# Reshaping an antibody interface on a putative bacterial regulator

The target is a putative transcriptional regulator from bacteria, possibly a single domain of a larger protein. The site spans helical stretches and their adjoining loops, mixing acidic side chains, hydrophobic ones and accessible backbone.

Target sequence: MSHLSYKKLWKRLIDLDLTKTQLREGAGISTSTMSRLKVGSNVNTEVIVKICDYLSCRVEDICELEKSE

Starting antibody Fv: VH: EVQLVESGGGVVQPGRSLRLSCAASGFTFSDHWMHWVRQAPGKGLEWVAVIGADGARKYYADSVKGRFTISRDNSKSTLYLQMNNLRAEDTAVYYCARELQRSGSRYYRYNVELDYWGQGTLVTVSS VL: QSVLTQPPSVSAAPGQKVTISCSGSSSNIGIKSVSWYQQLPGTAPKLLIYDNSERPSGIPDRFSGSKSGTSATLGITGLQTGDEADYYCGTWEVKKNSFVFGGGTKLTVL

Here is the predicted structure of the unmutated complex.
């Protein structure tokens, strides 16, 4: 079974030397939404758009489908 | 025709407050993020602050955080800058600038560019 | 010092060309678009180039822009005396959630 993974997002923040707080504030997303992203829970697709606007990137740059073990 | 007209500049003493206004016309004001940019006499441009189209998101330059407040009244098509605890280094011409909007994307900012500027209003902070 | 580095001045004769560089970092020019602003003496700035290389309506094609890595370049060909101005690059800095300008370049047409 597959799930949506945000590992690419976290790697991209590291590569840009950005904190999760800088992402949250710069993308204008709530602390509760940020908590859901950290644990891989569902978020509104609007959140994905905000993050991509902040990072000037595409959806596939921050997330991907990942097979469960 | 897009127009931005700043007002409220003047001479004030250090530690005092001043409120700037920018009257906007010729476009749908509520669709655009709006900026303040200042320029000290003989110096370059210094970005001051931005406010989102709906007034919810605000960002400030480090030099003005805690002292300046950006705001807007979309019903009056007016942008404001409240400047408290003014210092001599705040002496500048203050420009209102409109952020370029991509079609259909009034809440999201892929790029930030300032496509229309007002004429500026001079703020002088001196004893 | 400015976050974005520009040469303080450039000069050339009428009809010639110049380039103005703008050097930034991975958290600004590296991931965000660059815009260029012209400020004629005694006037407000105006947008000259946006989205790295695009010209607004009314800007002649002798003005050009490009971006590579963490640097951007403004090119001006066919120089005219009316091009004497200060030129600023600008972009968004994601580490500070701020717009940043270069220090400006004074163009003199000899």
């Amino acid at each position: 079974m597959s799930h949506l993974s945000y590992k690419k997002l976290w790697k991209r923040l590291i590569d840009l030397d950005l904190t999760k707080t800088q992402l949250r504030e710069g993308a204008g997303i709530s602390t509760s939404t940020m908590s859901r992203l950290k644990v891989g829970s569902n978020v509104n697709t609007e959140v994905i758009v905000k993050i991509c606007d902040y990072l000037s990137c595409r959806v596939e740059d921050i997330c991907e489908l990942e097979k469960s073990e | 025709e897009v127009q931005l007209v700043e007002s409220g500049g003047g001479v004030v003493q250090p530690g005092r407050s001043l409120r700037l206004s920018c009257a906007a016309s010729g476009f749908t004001f509520s669709d655009h993020w709006m900026h303040w940019v200042r320029q000290a006499p003989g110096k370059g441009l210094e970005w001051v602050a931005v406010i989102g189209a709906d007034g919810a998101r605000k960002y400030y330059a480090d030099s003005v955080k805690g002292r300046f407040t950006i705001s807007r009244d979309n019903s009056k098509s007016t942008l404001y800058l409240q400047m408290n605890n003014l210092r001599a280094e705040d002496t500048a011409v203050y420009y209102c600038a409109r952020e370029l909007q991509r079609s259909g994307s009034r809440y999201y900012r892929y790029n930030v560019e300032l496509d229309y500027w007002g004429q500026g209003t001079l703020v002088t902070v001196s004893s | 010092q400015s976050v974005l580095t520009q040469p303080p001045s450039v000069s050339a004769a009428p009809g010639q060309k110049v380039t103005i560089s703008c050097s930034g970092s991975s958290s600004n020019i590296g991931i965000k678009s660059v815009s260029w602003y012209q400020q004629l003496p005694g006037t407000a700035p105006k947008l000259l180039i946006y989205d790295n290389s695009e010209r607004p309506s009314g800007i002649p094609d002798r003005f050009s822009g490009s971006k590579s890595g963490t640097s951007a370049t403004l090119g001006i060909t066919g120089l005219q005396t009316g091009d004497e101005a200060d030129y600023y690059c600008g972009t968004w800095e994601v580490k500070k959630n701020s717009f940043v300008f270069g220090g400006g370049t004074k163009l003199t047409v000899l």

The structures were predicted, and every binding verdict was computed from their interfaces rather than measured. Numbering runs sequentially along each chain. Antibody residues are marked heavy or light, and all others belong to the target. Each design was built on the current lead, initially the starting Fv, and its substitutions were kept only if it took the lead.

## Design 1

Heavy Arg109→Glu/Tyr110→Met changed two CDR-H3 residues whose backbones hydrogen-bonded to Asp53 and Ser56, respectively. Against the target, this form was predicted to perform worse than the current lead. Both bonds disappeared, as did the tyrosine's packing against Ser56. A new carboxylate near Asp53 may have been unwelcome, though either substitution could have disturbed the loop.

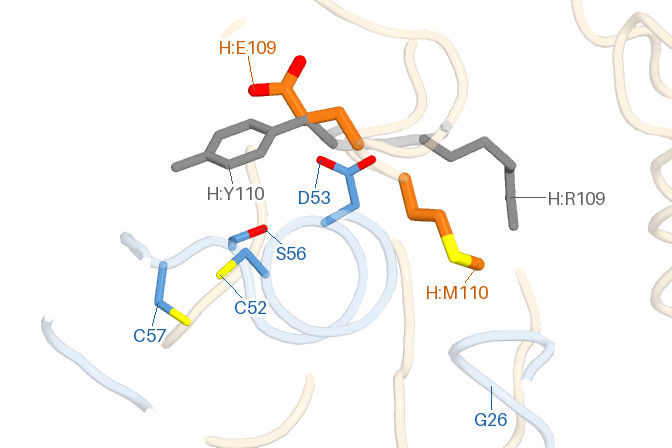
Heavy Arg109→Glu/Tyr110→Met near Asp53 and Ser56, with old side chains gray, new ones orange and target residues blue. These views use one predicted model apiece and draw its polar contacts as dashes; a bond that most other predictions lack is treated as absent in the text.

## Design 2

Heavy Tyr59→Phe/Tyr108→Ile came with light Ser26→Asp/Val94→His. The tyrosines had hydrogen-bonded to the Glu25–Gly26 backbone and to Glu46, respectively. Light Ser26 had grazed Leu16, and light Val94 had rested against Leu18 and Tyr54. The computed verdict was strongly unfavorable, with no reliable binding geometry. Removing two hydroxyls while putting polar histidine on a hydrophobic patch offered several possible causes.

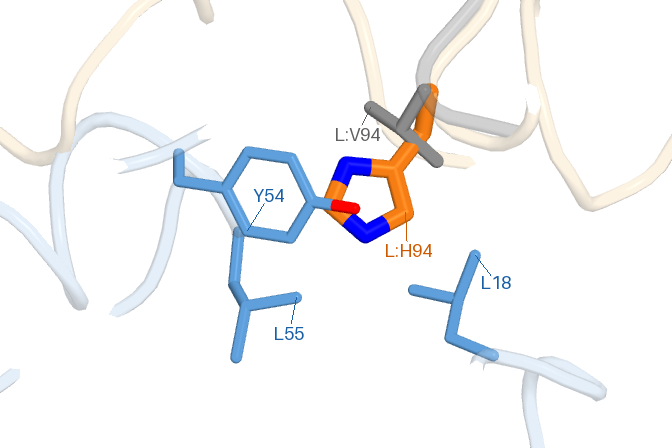
Light Val94→His, laid onto the earlier pose, beside Leu18, Tyr54 and Leu55.

## Design 3

Light Ser26→Gly/Lys32→Tyr/Lys95→Ser replaced the serine near Leu16 and two lysines. Light Lys32, in CDR-L1, had hydrogen-bonded to Ser56 and the Asp53–Tyr54 backbone, while light Lys95, in CDR-L3, had formed a salt bridge with Asp17. Predicted binding was severely impaired, and the antibody could not be placed with confidence. Losing two positive charges against this acidic surface was the likeliest explanation.

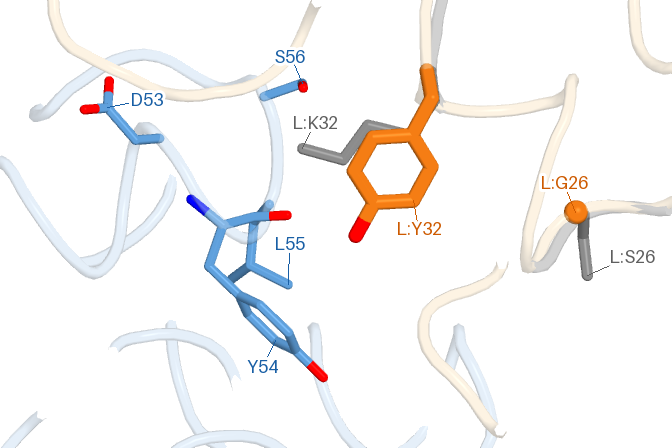
Light Ser26→Gly/Lys32→Tyr, laid onto the earlier pose, with Asp53, Tyr54 and Ser56.

## Design 4

Heavy Tyr59→Leu/Arg109→Gln/Tyr110→Val altered residues hydrogen-bonded to the Glu25–Gly26 backbone, Asp53 and Ser56, respectively. As a result, predicted affinity decreased. All three replacements only brushed the target. New hydrogen bonds from heavy Arg57 to Glu25, and from light Asn97 to Gln22 and Tyr54, apparently did not compensate. Glutamine is neutral, so charge repulsion could not be the shared explanation for this loss and that of design 1.

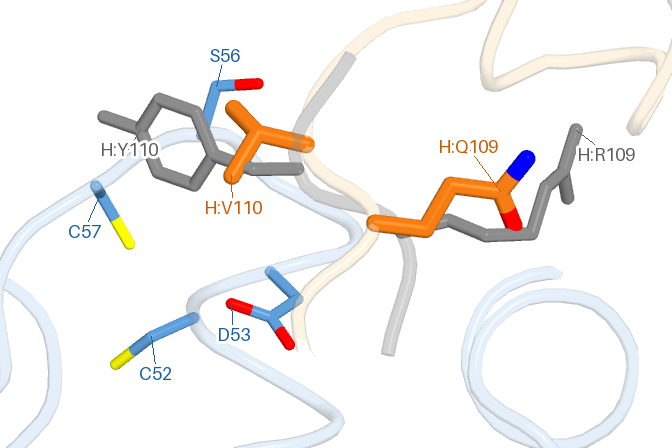
Heavy Arg109→Gln/Tyr110→Val near Asp53, Ser56 and Cys57.

## Design 5

Heavy Ala53→Ser was paired with light Val94→Leu. The alanine, in CDR-H2, had no lasting target contact, whereas the CDR-L3 valine lay against Leu18 and Tyr54, its backbone bonded to the latter. Here the pair raised predicted binding, and the design became the current lead.

Light Leu94 gave up the hydrogen bond but reached Leu55 as well. One extra carbon plausibly filled the hydrophobic patch better. Heavy Ser53 stayed off the target, although an indirect contribution could not be excluded.

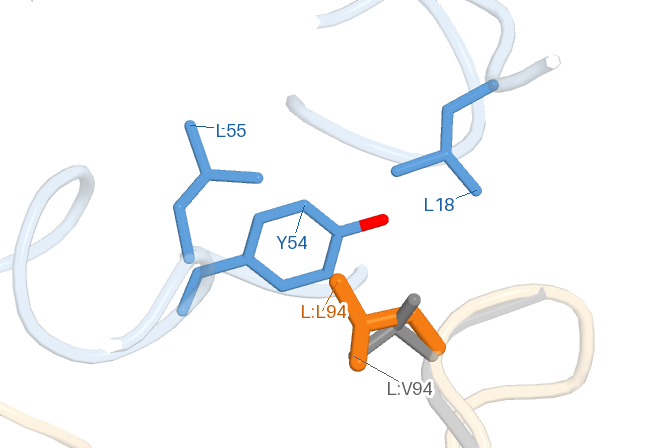
Light Val94→Leu against Leu18, Tyr54 and Leu55.

## Design 6

Heavy Tyr108→Val came with light Ile31→Leu/Leu94→Ile. In the current lead, the tyrosine only skimmed Asp53, light Ile31 touched Leu16 and Leu55, and light Leu94 covered Leu18, Tyr54 and Leu55. The model suggested lower affinity than before.

Light Ile94 no longer reached Leu55, light Leu31 lost its close packing, and light Lys95 slipped off Leu18. Heavy Val108 remained peripheral. Leucine and isoleucine have equal mass but branch at different carbons, so shape may have mattered.

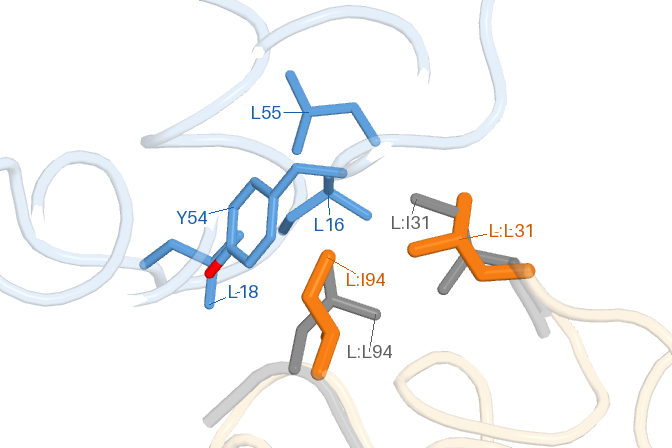
Light Ile31→Leu/Leu94→Ile with Leu16, Leu18, Tyr54 and Leu55.

## Design 7

Heavy Arg57→Asp/Tyr110→Leu joined light Ile31→Ala/Asn97→Phe. Heavy Arg57 had contacted Gly26 and Gly28, and the heavy Tyr110 backbone had bonded to Ser56. Light Ile31 had touched Leu16 and Leu55, and light Asn97 had sat loosely near Gln22 and Tyr54. This form was predicted to perform far worse than the current lead, with no dependable pose. Charge reversal near an acidic surface was one suspect among four substitutions.

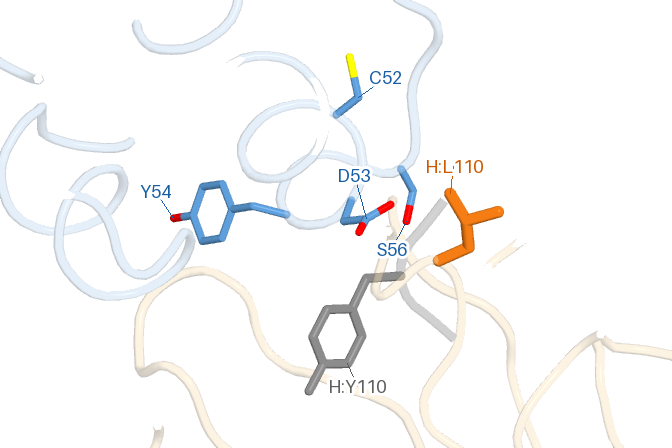
Heavy Tyr110→Leu, laid onto the earlier pose, near Asp53, Tyr54 and Ser56.

## Design 8

Heavy Tyr107→Leu/Tyr110→Glu accompanied light Ser26→Arg. Heavy Tyr107 had made no persistent contact, the heavy Tyr110 backbone had bonded to Ser56, and light Ser26 had just reached Leu16. The computed verdict was favorable, making this the current lead.

Light Arg26 formed a salt bridge with Asp17, lay along Leu16 and Asp17, and hydrogen-bonded to the backbone of Ile14 and Asp15. Arginine suits such a helix end, where backbone carbonyls are typically exposed. The pose also shifted. Heavy Leu107 settled against Ser56 and Cys57, while heavy Tyr108 packed against Asp53 and took over the Ser56 backbone bond as heavy Glu110 withdrew. Light Leu94 regained its bond to Tyr54. Together these gains seemingly outweighed the CDR-H2 contacts lost at Glu25, Gly26 and Gly28.

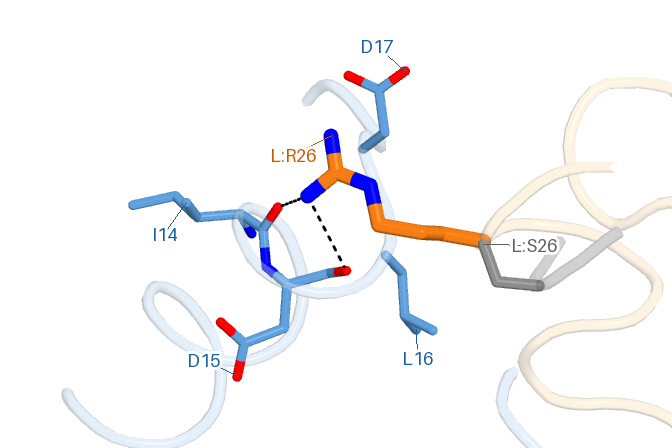
Light Ser26→Arg beside Ile14, Asp15, Leu16 and Asp17.

## Design 9

Light Ser27→Leu/Leu94→Lys/Lys95→Arg replaced a serine on the fringe of Leu16 and Leu18, the leucine against Leu18 and Tyr54, and the lysine paired with Asp17. The combination sharply impaired predicted binding and left the pose uncertain. Arginine preserved the charge at light 95, so suspicion fell more on placing lysine against the hydrophobic patch, though neither was tested alone.

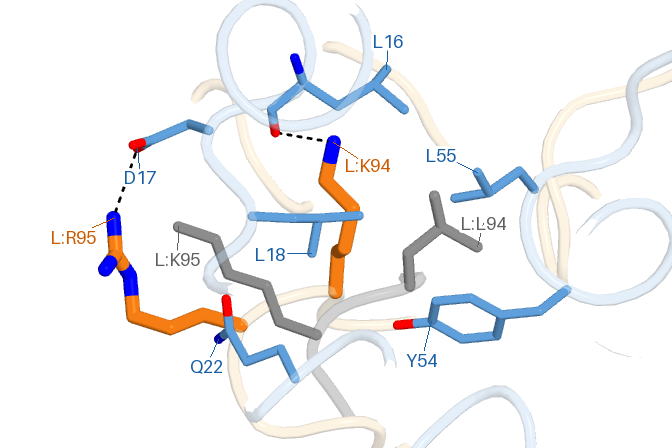
Light Leu94→Lys/Lys95→Arg with Asp17, Leu18, Gln22 and Tyr54.

## Design 10

Heavy Arg57→Lys/Leu107→Tyr came with light Ser27→Leu. Heavy Leu107 had packed against Ser56 and Cys57, while heavy Arg57 only grazed Asp53 and light Ser27 lay at the edge of Leu16 and Leu18. Predicted affinity fell steeply, and no convincing complex emerged. Light Leu27 had also appeared in design 9, hinting at crowding in CDR-L1, but the loss of heavy Leu107 could equally have contributed.

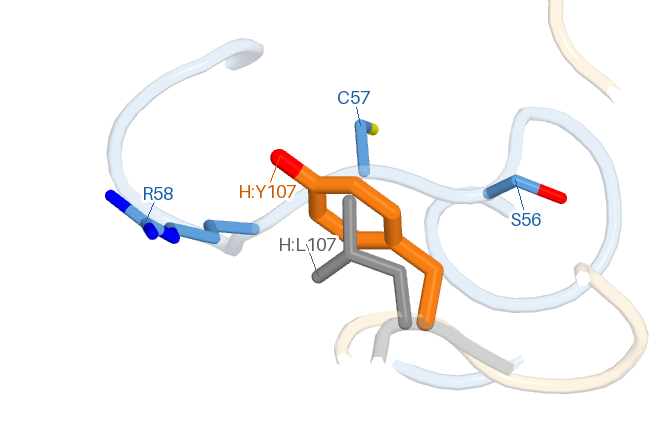
Heavy Leu107→Tyr near Ser56, Cys57 and Arg58.

## Design 11

Heavy Tyr108→Lys joined light Ile31→Glu/Asn97→His. The tyrosine had engaged Asp53 and Ser56, the isoleucine had touched Leu16, and the asparagine had bonded to the Gly26 backbone while resting on Tyr54. Here the substitutions greatly lowered predicted binding, leaving no trustworthy pose. Two packing side chains had become charged, and glutamate against Leu16 looked a particularly poor match.

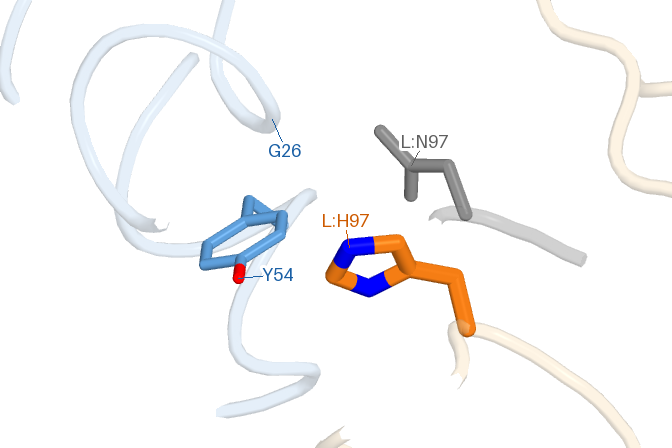
Light Asn97→His with Gly26 and Tyr54.

## Design 12

Heavy Glu110→Tyr was paired with light Lys95→Ile. The glutamate had scarcely reached Ser56, whereas the lysine had bound Asp17 through both a salt bridge and a hydrogen bond, and had lain along Leu18 and Gln22. The model suggested much lower affinity and gave no secure placement. Earlier leads had accommodated heavy Tyr110, so the likelier cause was isoleucine's inability to pair with Asp17.

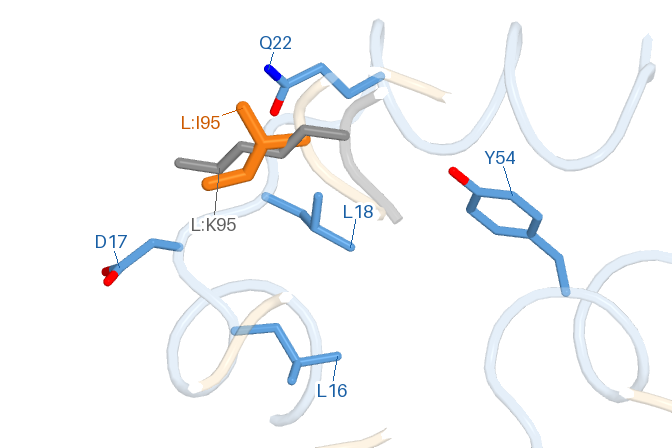
Light Lys95→Ile with Asp17, Leu18 and Gln22.

## Design 13

Heavy Arg102→Tyr/Gly104→Arg came with light Ile31→Ala/Asn97→Thr. Neither CDR-H3 residue had held a target contact. Light Ile31 had touched Leu16, and light Asn97 had engaged Gly26 and Tyr54. This form was predicted to perform better than the current lead, and replaced it.

The new contacts did not explain the gain. Light Ala31 only brushed Leu16, light Thr97 kept Tyr54 but lost the Gly26 bond, and both heavy-chain replacements stayed off the target. An effect on loop conformation was possible. Light Ala31, also present in design 7, was evidently tolerable in this setting.

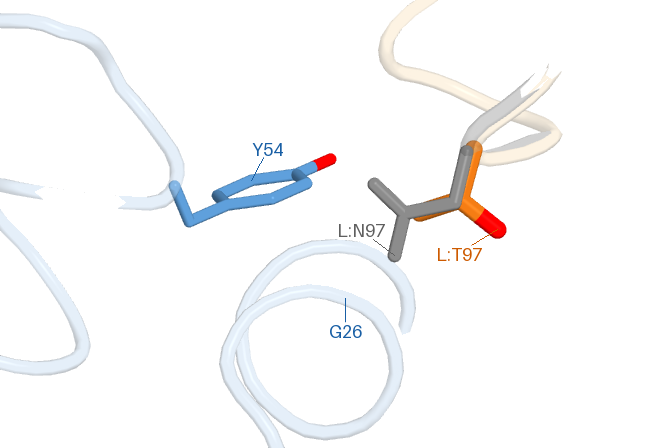
Light Asn97→Thr with Gly26 and Tyr54.

## Design 14

Heavy Arg106→Ile accompanied light Arg26→Ser. The heavy-chain arginine had no regular target partner, while the light-chain one engaged Ile14, Leu16 and Asp17. The computed verdict was unfavorable. Light Ser26 touched Leu16 and bonded to its backbone, but could not replace the Asp17 salt bridge. That probably explained the decline, since heavy Ile106 also stayed clear of the target.

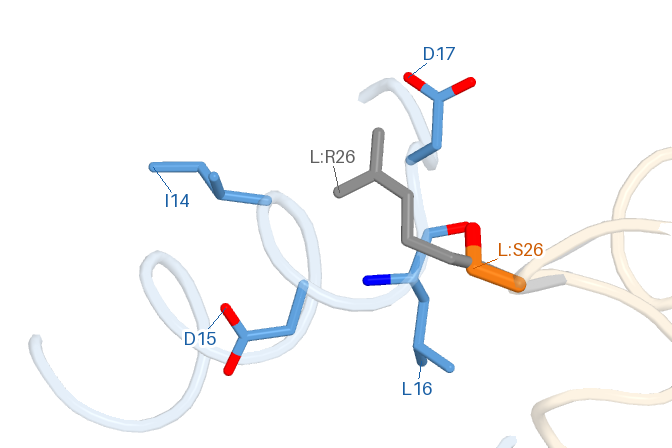
Light Arg26→Ser beside Ile14, Leu16 and Asp17.

## Design 15

Heavy Arg109→Ser and light Arg26→Phe replaced one arginine whose backbone bonded to Ser56 and another that paired with Asp17. The pair badly impaired predicted binding, and the pose became unreliable. Phenylalanine offers neither charge nor a side-chain hydrogen-bond donor. Serine could in principle have kept the backbone bond, although heavy Arg109 had also been replaced in the weaker designs 1 and 4.

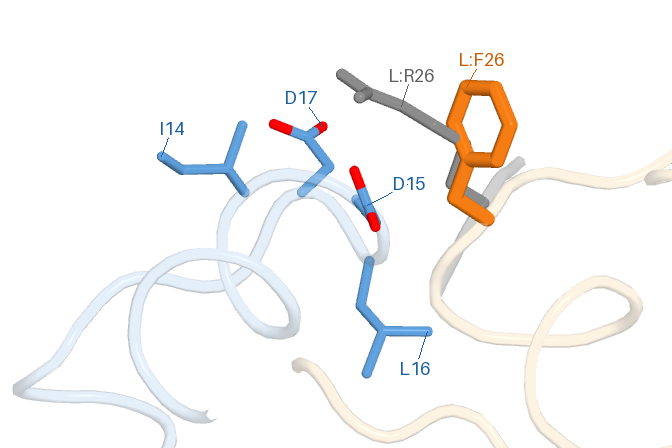
Light Arg26→Phe with Ile14, Asp15, Leu16 and Asp17.

## Design 16

Light Arg26→Tyr/Ser27→Met changed the Asp17 partner and its neighbor, which lightly touched Leu16 and Leu18. Predicted affinity dropped sharply, with no well-defined pose. Tyrosine can donate a hydrogen bond but cannot supply the positive charge. Methionine may have added crowding, consistent with both designs carrying light Leu27.

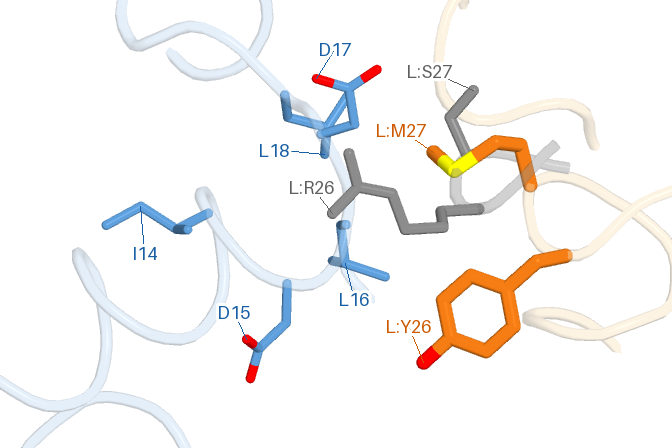
Light Arg26→Tyr/Ser27→Met with Ile14, Leu16, Asp17 and Leu18.

## Design 17

Heavy Leu107→Phe/Tyr108→Gly altered the leucine lying across Ser56, Cys57 and Arg58, and the tyrosine engaging Asp53 and Ser56. Here the pair lowered predicted binding. Phenylalanine kept all the leucine's partners, but glycine lost both the Asp53 packing and the backbone bond. The missing ring, and perhaps a more flexible loop, seemed the more likely cause.

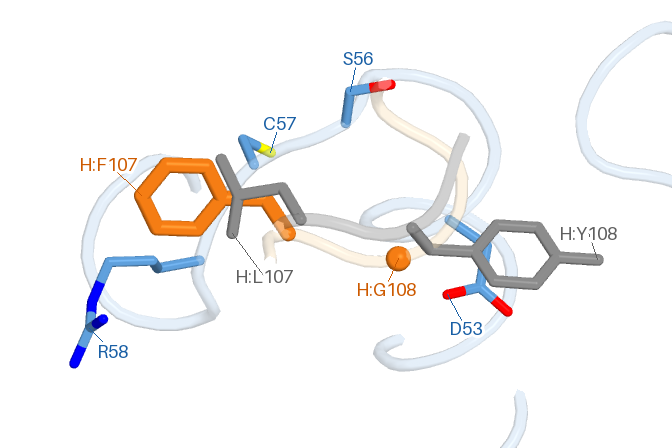
Heavy Leu107→Phe/Tyr108→Gly with Asp53, Ser56, Cys57 and Arg58.

## Design 18

Heavy Leu107→Tyr came with light Arg26→Ser, replacing residues that contacted Ser56 through Arg58 and Ile14, Leu16 and Asp17, respectively. The model suggested lower affinity than before. Heavy Tyr107 retained the leucine's partners, while light Ser26 again engaged Leu16 without a salt bridge. The repeat of design 14's pattern strengthened the case for arginine at light 26.

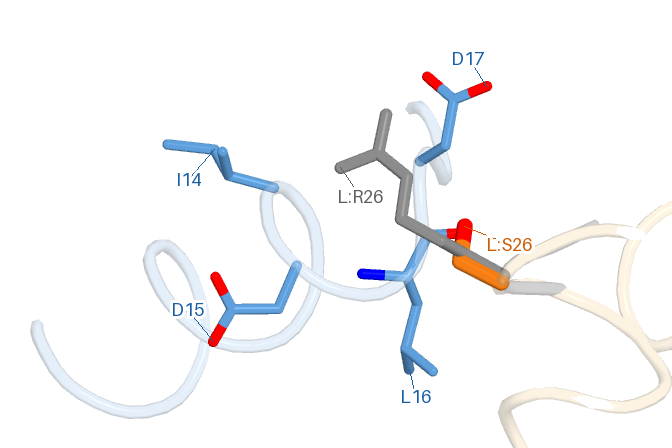
Light Arg26→Ser near Ile14, Asp15, Leu16 and Asp17.

## What the target wants from a binder

Design 13 was the best overall, with a confidently modelled interface and far better predicted binding than the starting Fv. It carried heavy Ala53→Ser/Arg102→Tyr/Gly104→Arg/Tyr107→Leu/Tyr110→Glu and light Ser26→Arg/Ile31→Ala/Val94→Leu/Asn97→Thr.

Final sequence: VH: EVQLVESGGGVVQPGRSLRLSCAASGFTFSDHWMHWVRQAPGKGLEWVAVIGSDGARKYYADSVKGRFTISRDNSKSTLYLQMNNLRAEDTAVYYCARELQYSRSRLYRENVELDYWGQGTLVTVSS VL: QSVLTQPPSVSAAPGQKVTISCSGSRSNIGAKSVSWYQQLPGTAPKLLIYDNSERPSGIPDRFSGSKSGTSATLGITGLQTGDEADYYCGTWELKKTSFVFGGGTKLTVL

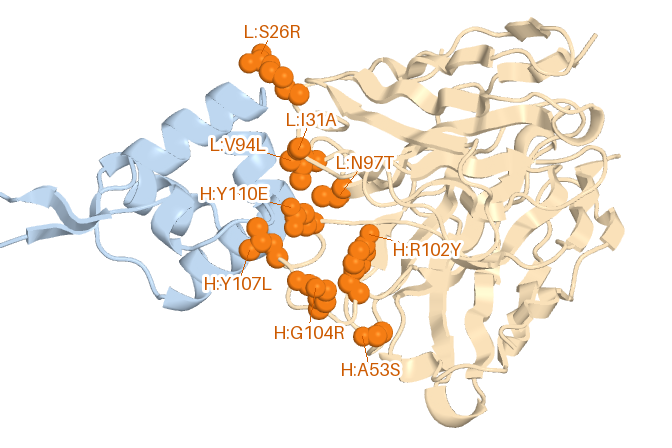
The final complex, with the target pale blue, the binder pale orange and side chains that differ from the start as orange spheres.

The predictions favored long, positively charged side chains at the target's acidic residues. Light Arg26 and Lys95 both paired with Asp17, and heavy Arg57 paired with Asp53. Beside these, the patch around Leu18 and Tyr54 favored a moderately sized aliphatic residue, with leucine at light 94 faring best and light Thr97 adding contact with Tyr54.

The Ser56–Arg58 loop called for both packing and hydrogen bonds. Heavy Leu107 covered it, light Lys32 and the backbones of heavy Tyr108 and Arg109 bonded to Ser56, and heavy Tyr108 also rested against Asp53.

The predictions argued against removing the charges around Asp17, putting aromatics at light 26, enlarging light Ser27, placing polar or charged groups at light 94, or replacing heavy Tyr108 or Arg109. Because every substitution was tried in combination, these preferences remain inferences.